Researcher: The problem at this site on the DsrE family protein from Ferroglobus is how to grip helix ends and loops that mix exposed backbone with charged side chains, most of them acidic. The binder is a nanobody, with both chains numbered sequentially rather than by an antibody scheme.

The target sequence is: MAEKKLVFVLSKGLNYPDIARTTLMLAALSANLGIKTTVFCFQDGVEIMVKGALDKEEVKPGVPTIRQRLNEAIEAGVKIYVCSQTLVVRKIKEEDIIDEVEVAGAATFIYLALEADKVICIG

The starting nanobody is: QVQLQESGGGLVQPGGSLRLSCAASGFISSIVQMRWYRQAPGEEREFVAFIVLKTGFTNYADSVKGRFTISRDNGKNTLYLQMNSLKPEDTAVYFCVAIDRRGRDSWGQGTQVTVSS

This is the structural model for those sequences.
Amino acid sequence: MAEKKLVFVLSKGLNYPDIARTTLMLAALSANLGIKTTVFCFQDGVEIMVKGALDKEEVKPGVPTIRQRLNEAIEAGVKIYVCSQTLVVRKIKEEDIIDEVEVAGAATFIYLALEADKVICIG
Amino acid sequence: QVQLQESGGGLVQPGGSLRLSCAASGFISSIVQMRWYRQAPGEEREFVAFIVLKTGFTNYADSVKGRFTISRDNGKNTLYLQMNSLKPEDTAVYFCVAIDRRGRDSWGQGTQVTVSS
Repeated sequence: MAEKKLVFVLSKGLNYPDIARTTLMLAALSANLGIKTTVFCFQDGVEIMVKGALDKEEVKPGVPTIRQRLNEAIEAGVKIYVCSQTLVVRKIKEEDIIDEVEVAGAATFIYLALEADKVICIG
Repeated sequence: QVQLQESGGGLVQPGGSLRLSCAASGFISSIVQMRWYRQAPGEEREFVAFIVLKTGFTNYADSVKGRFTISRDNGKNTLYLQMNSLKPEDTAVYFCVAIDRRGRDSWGQGTQVTVSS
């Protein structure tokens, strides 16, 4: 029985925090079930991976933060990529991206999607 | 970078036991999870077990649940796989894998386990 692989697309961030939190929570759960798990970030999903970006997050009692969900995904061993084209378009320097993620292009996403058992987009 | 070295493989009769070890060295402070995988001849690698280093949380493939136990030695950076009630279907090369905070895998060279009557 071959190893199962999931790819999660993350295109929302602080503008849709429920979507960002749910995507990261499910990715962490997937990895903790032993599934080879990737999150690939586009658009606003890239911006939450900029150093300091999550310092702006509003904290509400009883609601997990995006930072908490991101840390859970990292601790679970989820592989996280940010789209290189989004960095160019939004004038984000690679050095300003947190150390826990890797920069990759759209071709990498296409090959990951072709290898995955499922690609999951929430929202 | 992390280097991994497996040991403890060998030939064992069905129903027997083996304990595999995996010694980690190098930049081990970045490791968040360790896993065992196995690969039988002509087959793809399959997941066996993992442990989350911070919490000690473990999980297992259904095929080994109840027979195999993953654990680690405090302070020695050594991962173990206790394999009990071995079956011929468990015959494979067993790989130790470390996953770092960037989600990157480091793989050992593997150790052969052969279960034969």

Modeller: Every structure and binding verdict here comes from computation, with nothing measured. At the start, the binder's CDR1 and CDR2 meet the target around A31 to G34 and E75 to A76. CDR3 reaches the target's K79 and its D99 to V101 loop, and the binder's D105 pairs with target K36.

Researcher: Does R102S, in CDR3, leave predicted binding better or worse than the starting design?

Modeller: Far worse. The binder's R102 hydrogen-bonds through its backbone to target K79, bonds to the backbone of D99 and V101, and rests against D99 and E100. With serine, no reliable bound arrangement emerges. Serine is probably too short to reach along that acidic loop.

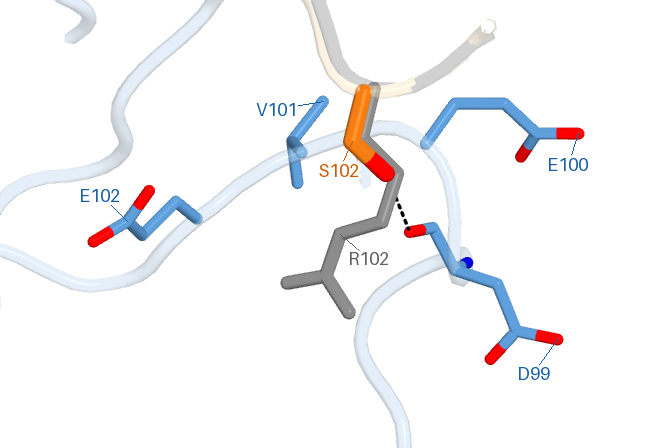
R102S beside target D99, E100, V101 and E102, with the old side chain gray, the new one orange and target residues blue. Each close-up shows one of several predicted models, with close polar atoms joined by dashes; the text goes by what most predictions agree on, which may be fewer bonds.

Researcher: Suppose I say V52G, in CDR2, would impair recognition. True?

Modeller: Not true; recognition is predicted to improve. Valine only grazes target N32 and E75, and glycine makes no lasting contact. The binder's R104 also comes near target K79, a like charge, so the contacts don't explain the gain. V52G becomes the current lead.

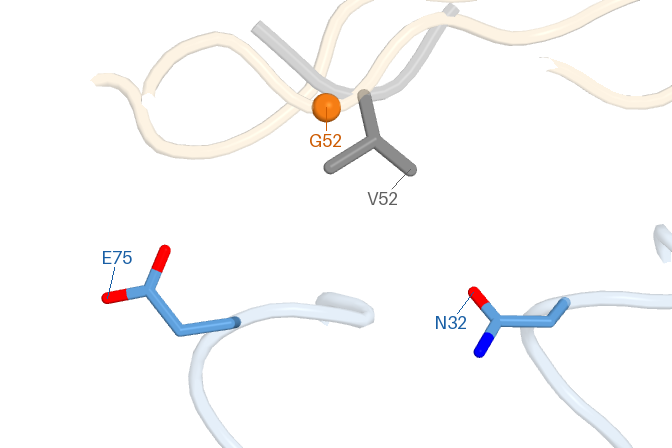
V52G with target N32 and E75.

Researcher: Would you expect R102H to help the binder engage?

Modeller: No, it should hinder predicted engagement. Histidine keeps arginine's hydrogen bonds to target K79 and D99 and its contact with E100, though the binder's F57 loses touch with target N32. Histidine is shorter and mostly neutral, so it may complement the acidic loop less well.

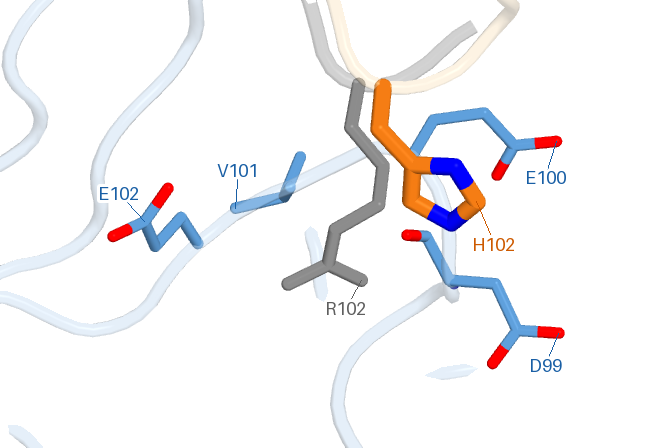
R102H with target D99, E100, V101 and E102.

Researcher: Is V32I, in CDR1, better or worse than the current lead?

Modeller: Far worse, by prediction. Valine sits against target E75, and with isoleucine the complex has no dependable placement. The side chain grows by just one carbon, which suggests little spare room beside that helix.

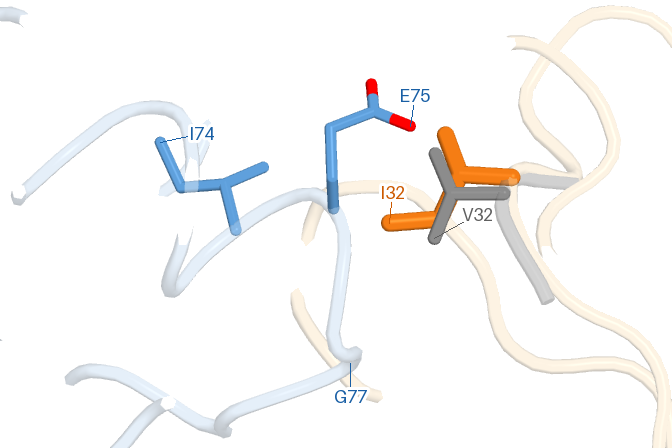
V32I with target I74, E75 and G77.

Researcher: Is it true that R101L, in CDR3, would impair recognition?

Modeller: True, and the predicted loss is large. Arginine lies against target E100 and forms a salt bridge with it. Leucine offers a carboxylate neither charge nor hydrogen bonds, a plausible reason why the binder finds no convincing position.

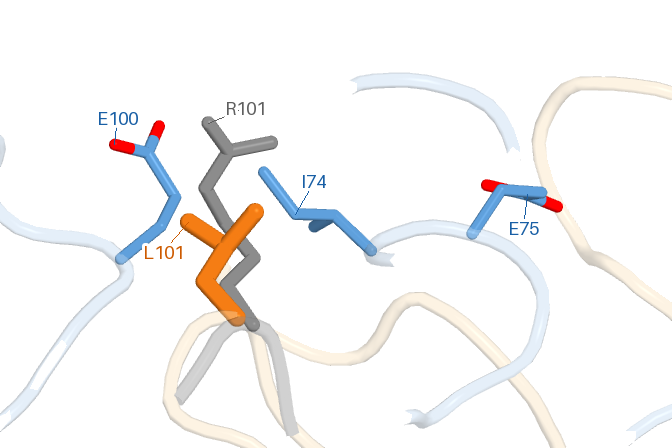
R101L with target I74, E75 and E100.

Researcher: Should R102I help engagement?

Modeller: No, it is expected to hinder it severely. Arginine's contacts with target K79, D99 and E100 give way to an uncertain complex. Since serine fares similarly, the trouble seems to be more than polarity: a short or branched side chain may be unable to follow the target loop.

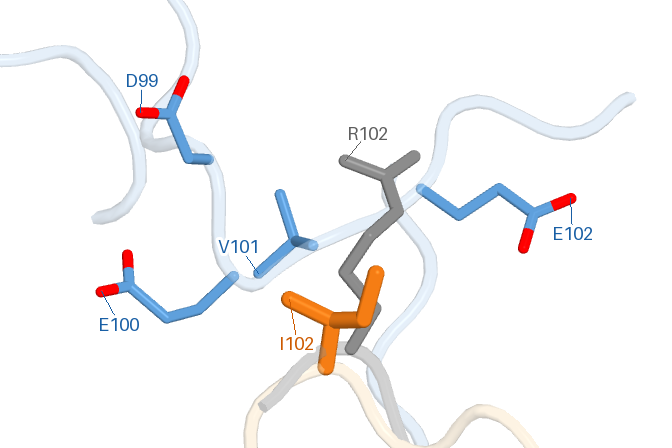
R102I with target D99, E100, V101 and E102.

Researcher: Tell me whether R101H makes binding better or worse.

Modeller: Far worse in the prediction, with no trustworthy binding arrangement. Histidine is polar, but has less reach than arginine and little charge at neutral pH, so it is probably a poor partner for target E100.

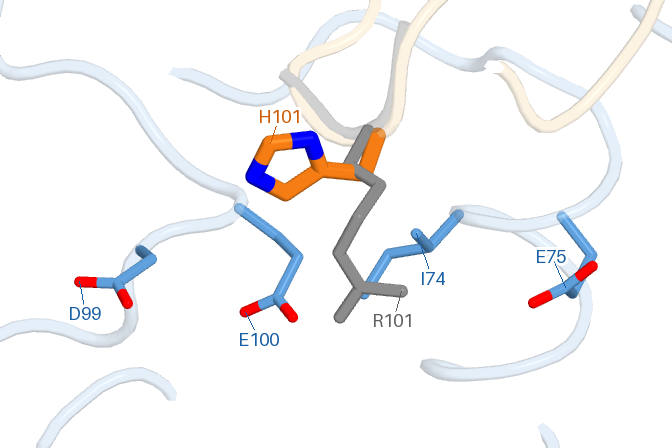
R101H with target I74, E75, D99 and E100.

Researcher: My claim for this step is that G103N, in CDR3, impairs recognition. True?

Modeller: True; modelled recognition falls sharply. Glycine just brushes target G77, V78 and K79, yet asparagine leaves the docking unresolved. A side chain may crowd that stretch, or CDR3 may need a backbone shape that glycine adopts most easily.

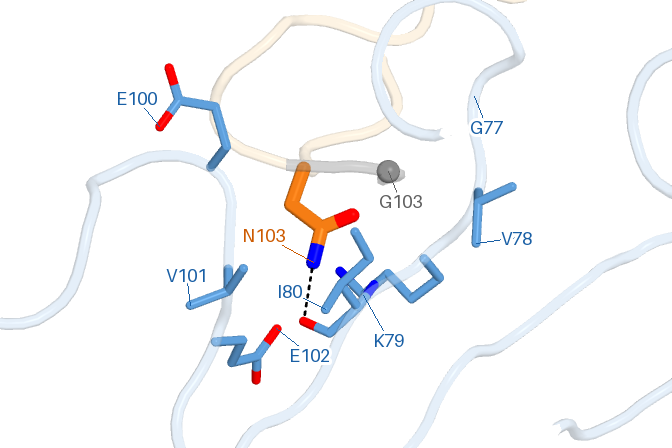
G103N with target G77, V78, K79, I80, E100, V101 and E102.

Researcher: Would you expect F57L, in CDR2, to help?

Modeller: Yes, the prediction says it should. Phenylalanine rests on target N32, whereas leucine only skims it. A smaller side chain may fit more easily by this polar helix end, though reduced contact alone doesn't explain the gain. The current lead is now V52G/F57L.

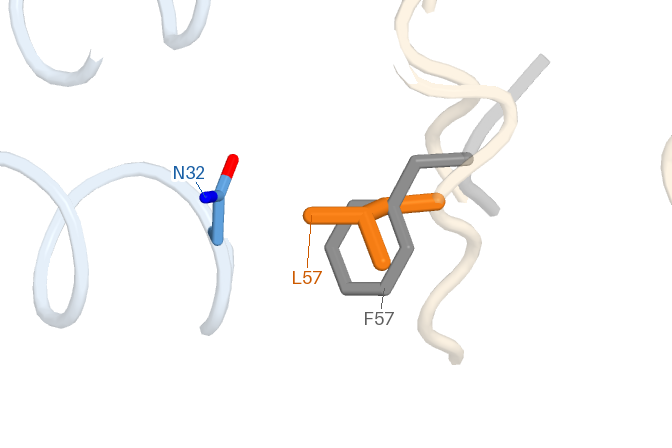
F57L with target N32.

Researcher: Does R102Y come out better or worse?

Modeller: Predicted binding is worse. Tyrosine keeps the backbone bond to target K79 and lies against D99 and E100, but loses the hydrogen bond to D99. The binder's R101 also slips off target I74. Like histidine, a ring seems able to preserve the placement without matching arginine's charge and hydrogen bonding.

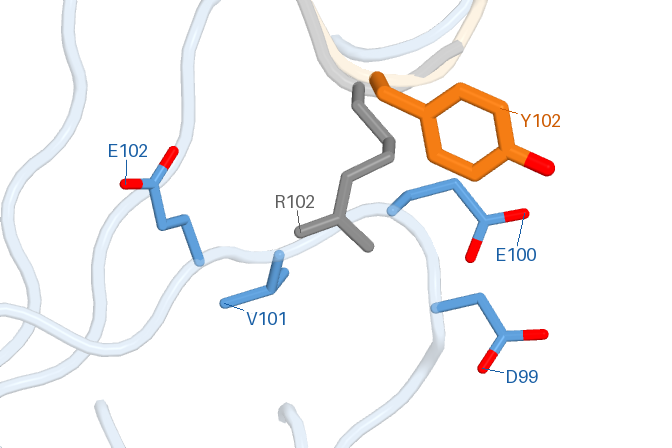
R102Y with target D99, E100, V101 and E102.

Researcher: On this newer lead, would it be true to say R101L impairs recognition?

Modeller: True, with a large predicted loss again. Arginine here touches target I74 as well as pairing with E100. Leucine might seem suited to I74, but no credible complex forms, suggesting that hydrophobic contact cannot stand in for the charge.

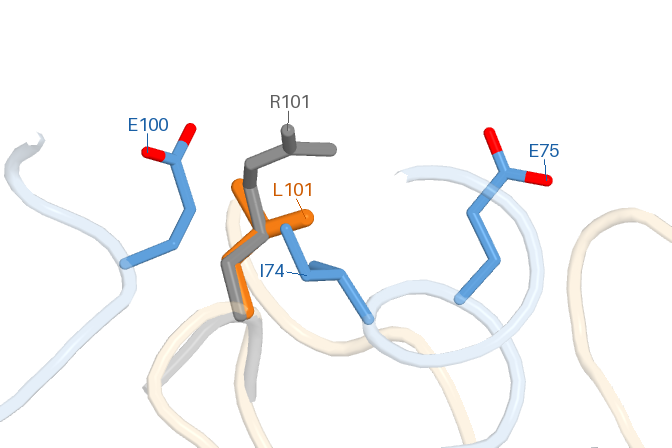
R101L with target I74, E75 and E100.

Researcher: Do you expect F50V, in CDR2, to help engagement?

Modeller: Yes, and the predicted gain is large. Phenylalanine leans on target N32, while valine sits against G34. The binder's Q33 gains a hydrogen bond to the backbone of target A31, and its R35 now touches G34 and bonds to that backbone. In exchange, the binder's N59 loses its bond to target N32, and R101 loses its close packing with E100 while keeping the salt bridge. Removing the ring probably lets CDR1 settle onto exposed backbone. The current lead becomes V52G/F57L/F50V.

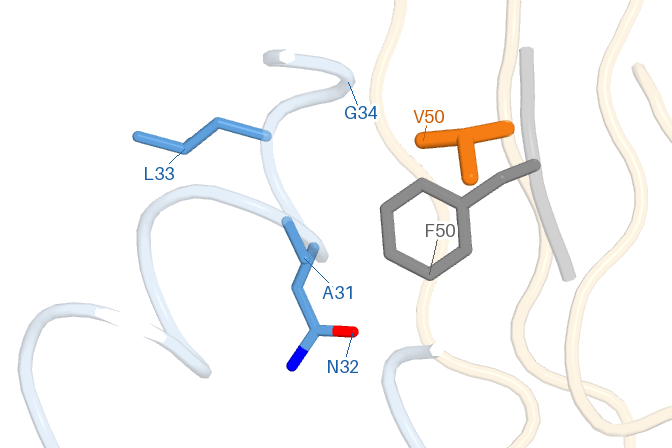
F50V with target A31, N32, L33 and G34.

Researcher: Better or worse with G103D?

Modeller: Far worse, as modelled. Glycine's light touch on target G77, V78 and K79 gives way to a complex with no settled position. Aspartate could in principle pair with K79, but it fares like asparagine, pointing to space or backbone shape rather than charge.

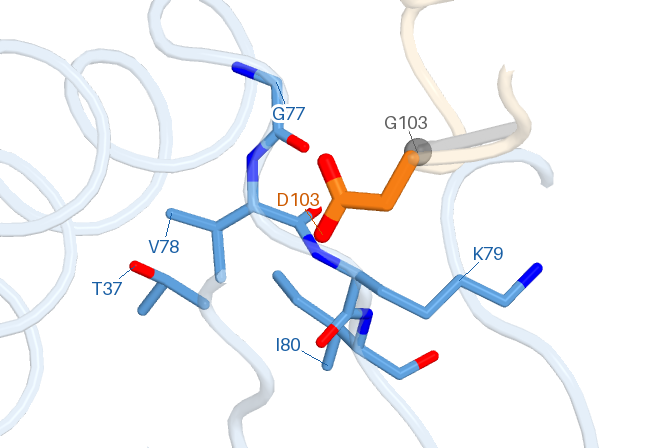
G103D, laid onto the earlier design's pose, with target T37, G77, V78, K79 and I80.

Researcher: Suppose I say R101K would impair recognition. True?

Modeller: Not true; predicted recognition stays about steady. Arginine touches target I74 and forms a salt bridge with E100, whereas lysine lies against E100 without a defined bridge. A long, positive side chain near that carboxylate seems sufficient. The current lead keeps arginine.

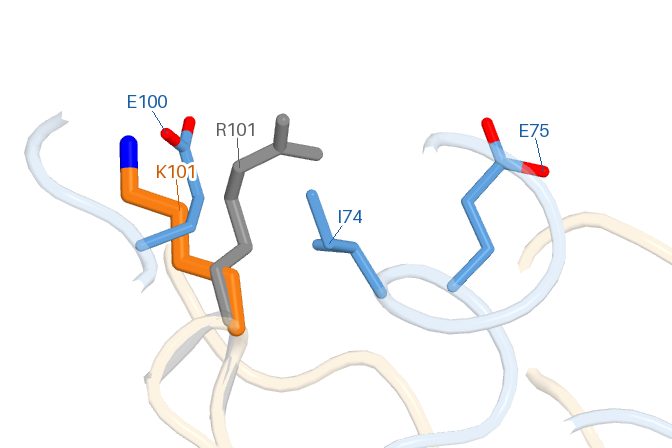
R101K with target I74, E75 and E100.

Researcher: Would V50K help the binder engage?

Modeller: No, it is predicted to hinder engagement greatly. Lysine trades valine's contact with target G34 for packing and a hydrogen bond with N32, and the binder's R102 gains a bond to the backbone of target V101. However, Q33 and R35 lose the contacts with target A31 and G34 that came with valine. Like phenylalanine, a large side chain here appears to hold CDR1 away.

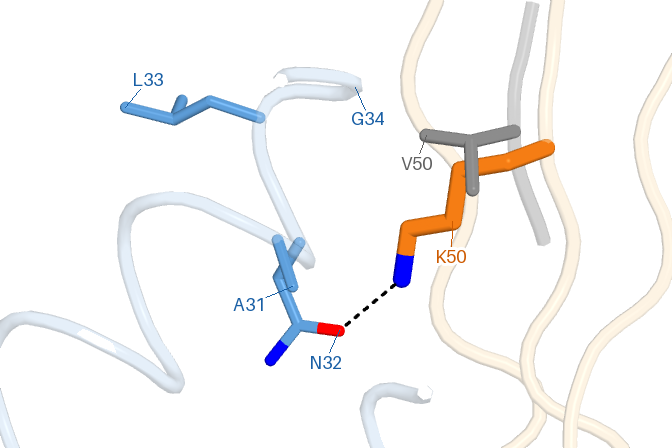
V50K with target A31, N32, L33 and G34.

Researcher: Does R101Y leave binding better or worse than the current lead?

Modeller: Worse, according to the prediction. Tyrosine lies against target D99 and E100 but gives up the salt bridge and the I74 contact. The binder's Q33 also loses its bond to target A31, and V50 leaves G34. Tyrosine's reach may preserve a placement that leucine and histidine cannot, but it lacks the charge.

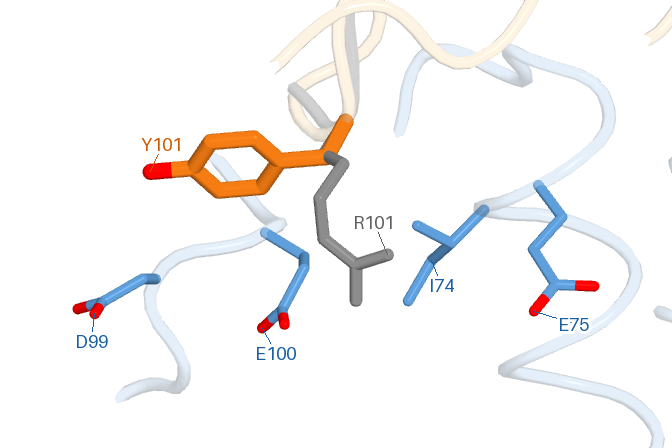
R101Y with target I74, E75, D99 and E100.

Researcher: Which design is best overall?

Modeller: F50V/V52G/F57L, which has a confidently modelled interface and is predicted to bind far better than the start.

Its sequence is: QVQLQESGGGLVQPGGSLRLSCAASGFISSIVQMRWYRQAPGEEREFVAVIGLKTGLTNYADSVKGRFTISRDNGKNTLYLQMNSLKPEDTAVYFCVAIDRRGRDSWGQGTQVTVSS

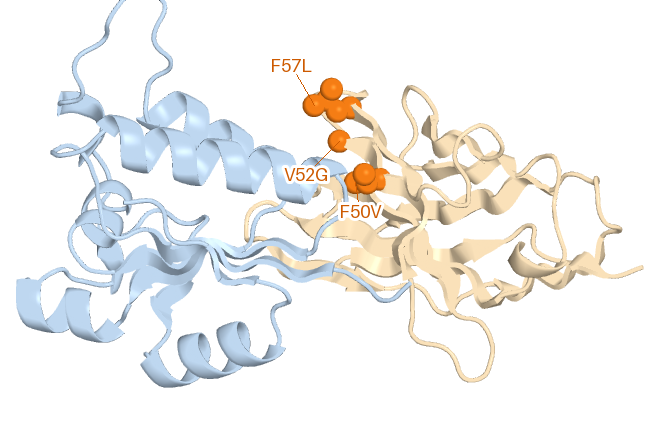
The whole final complex, with the target pale blue, the binder pale orange and side chains that differ from the start as orange spheres.

Researcher: So what does this target want from a binder?

Modeller: The predictions favor less bulk in CDR2, with valine at 50, glycine at 52 and leucine at 57. In that setting the binder's Q33 and R35 hydrogen-bond to target backbone, Q33 at A31 and A76, and R35 at A31, G34 and I35. Facing the acidic loop, they favor arginine or lysine at binder position 101 and arginine at 102. Binder Y37 meets target E3, K54 pairs with E75, R104 with E102 and D105 with K36, though no step tests those positions.

The predictions argue against uncharged replacements at 101 or 102, enlarging V32, adding a side chain at G103, and long or bulky residues at 50, even one that brings a hydrogen bond of its own.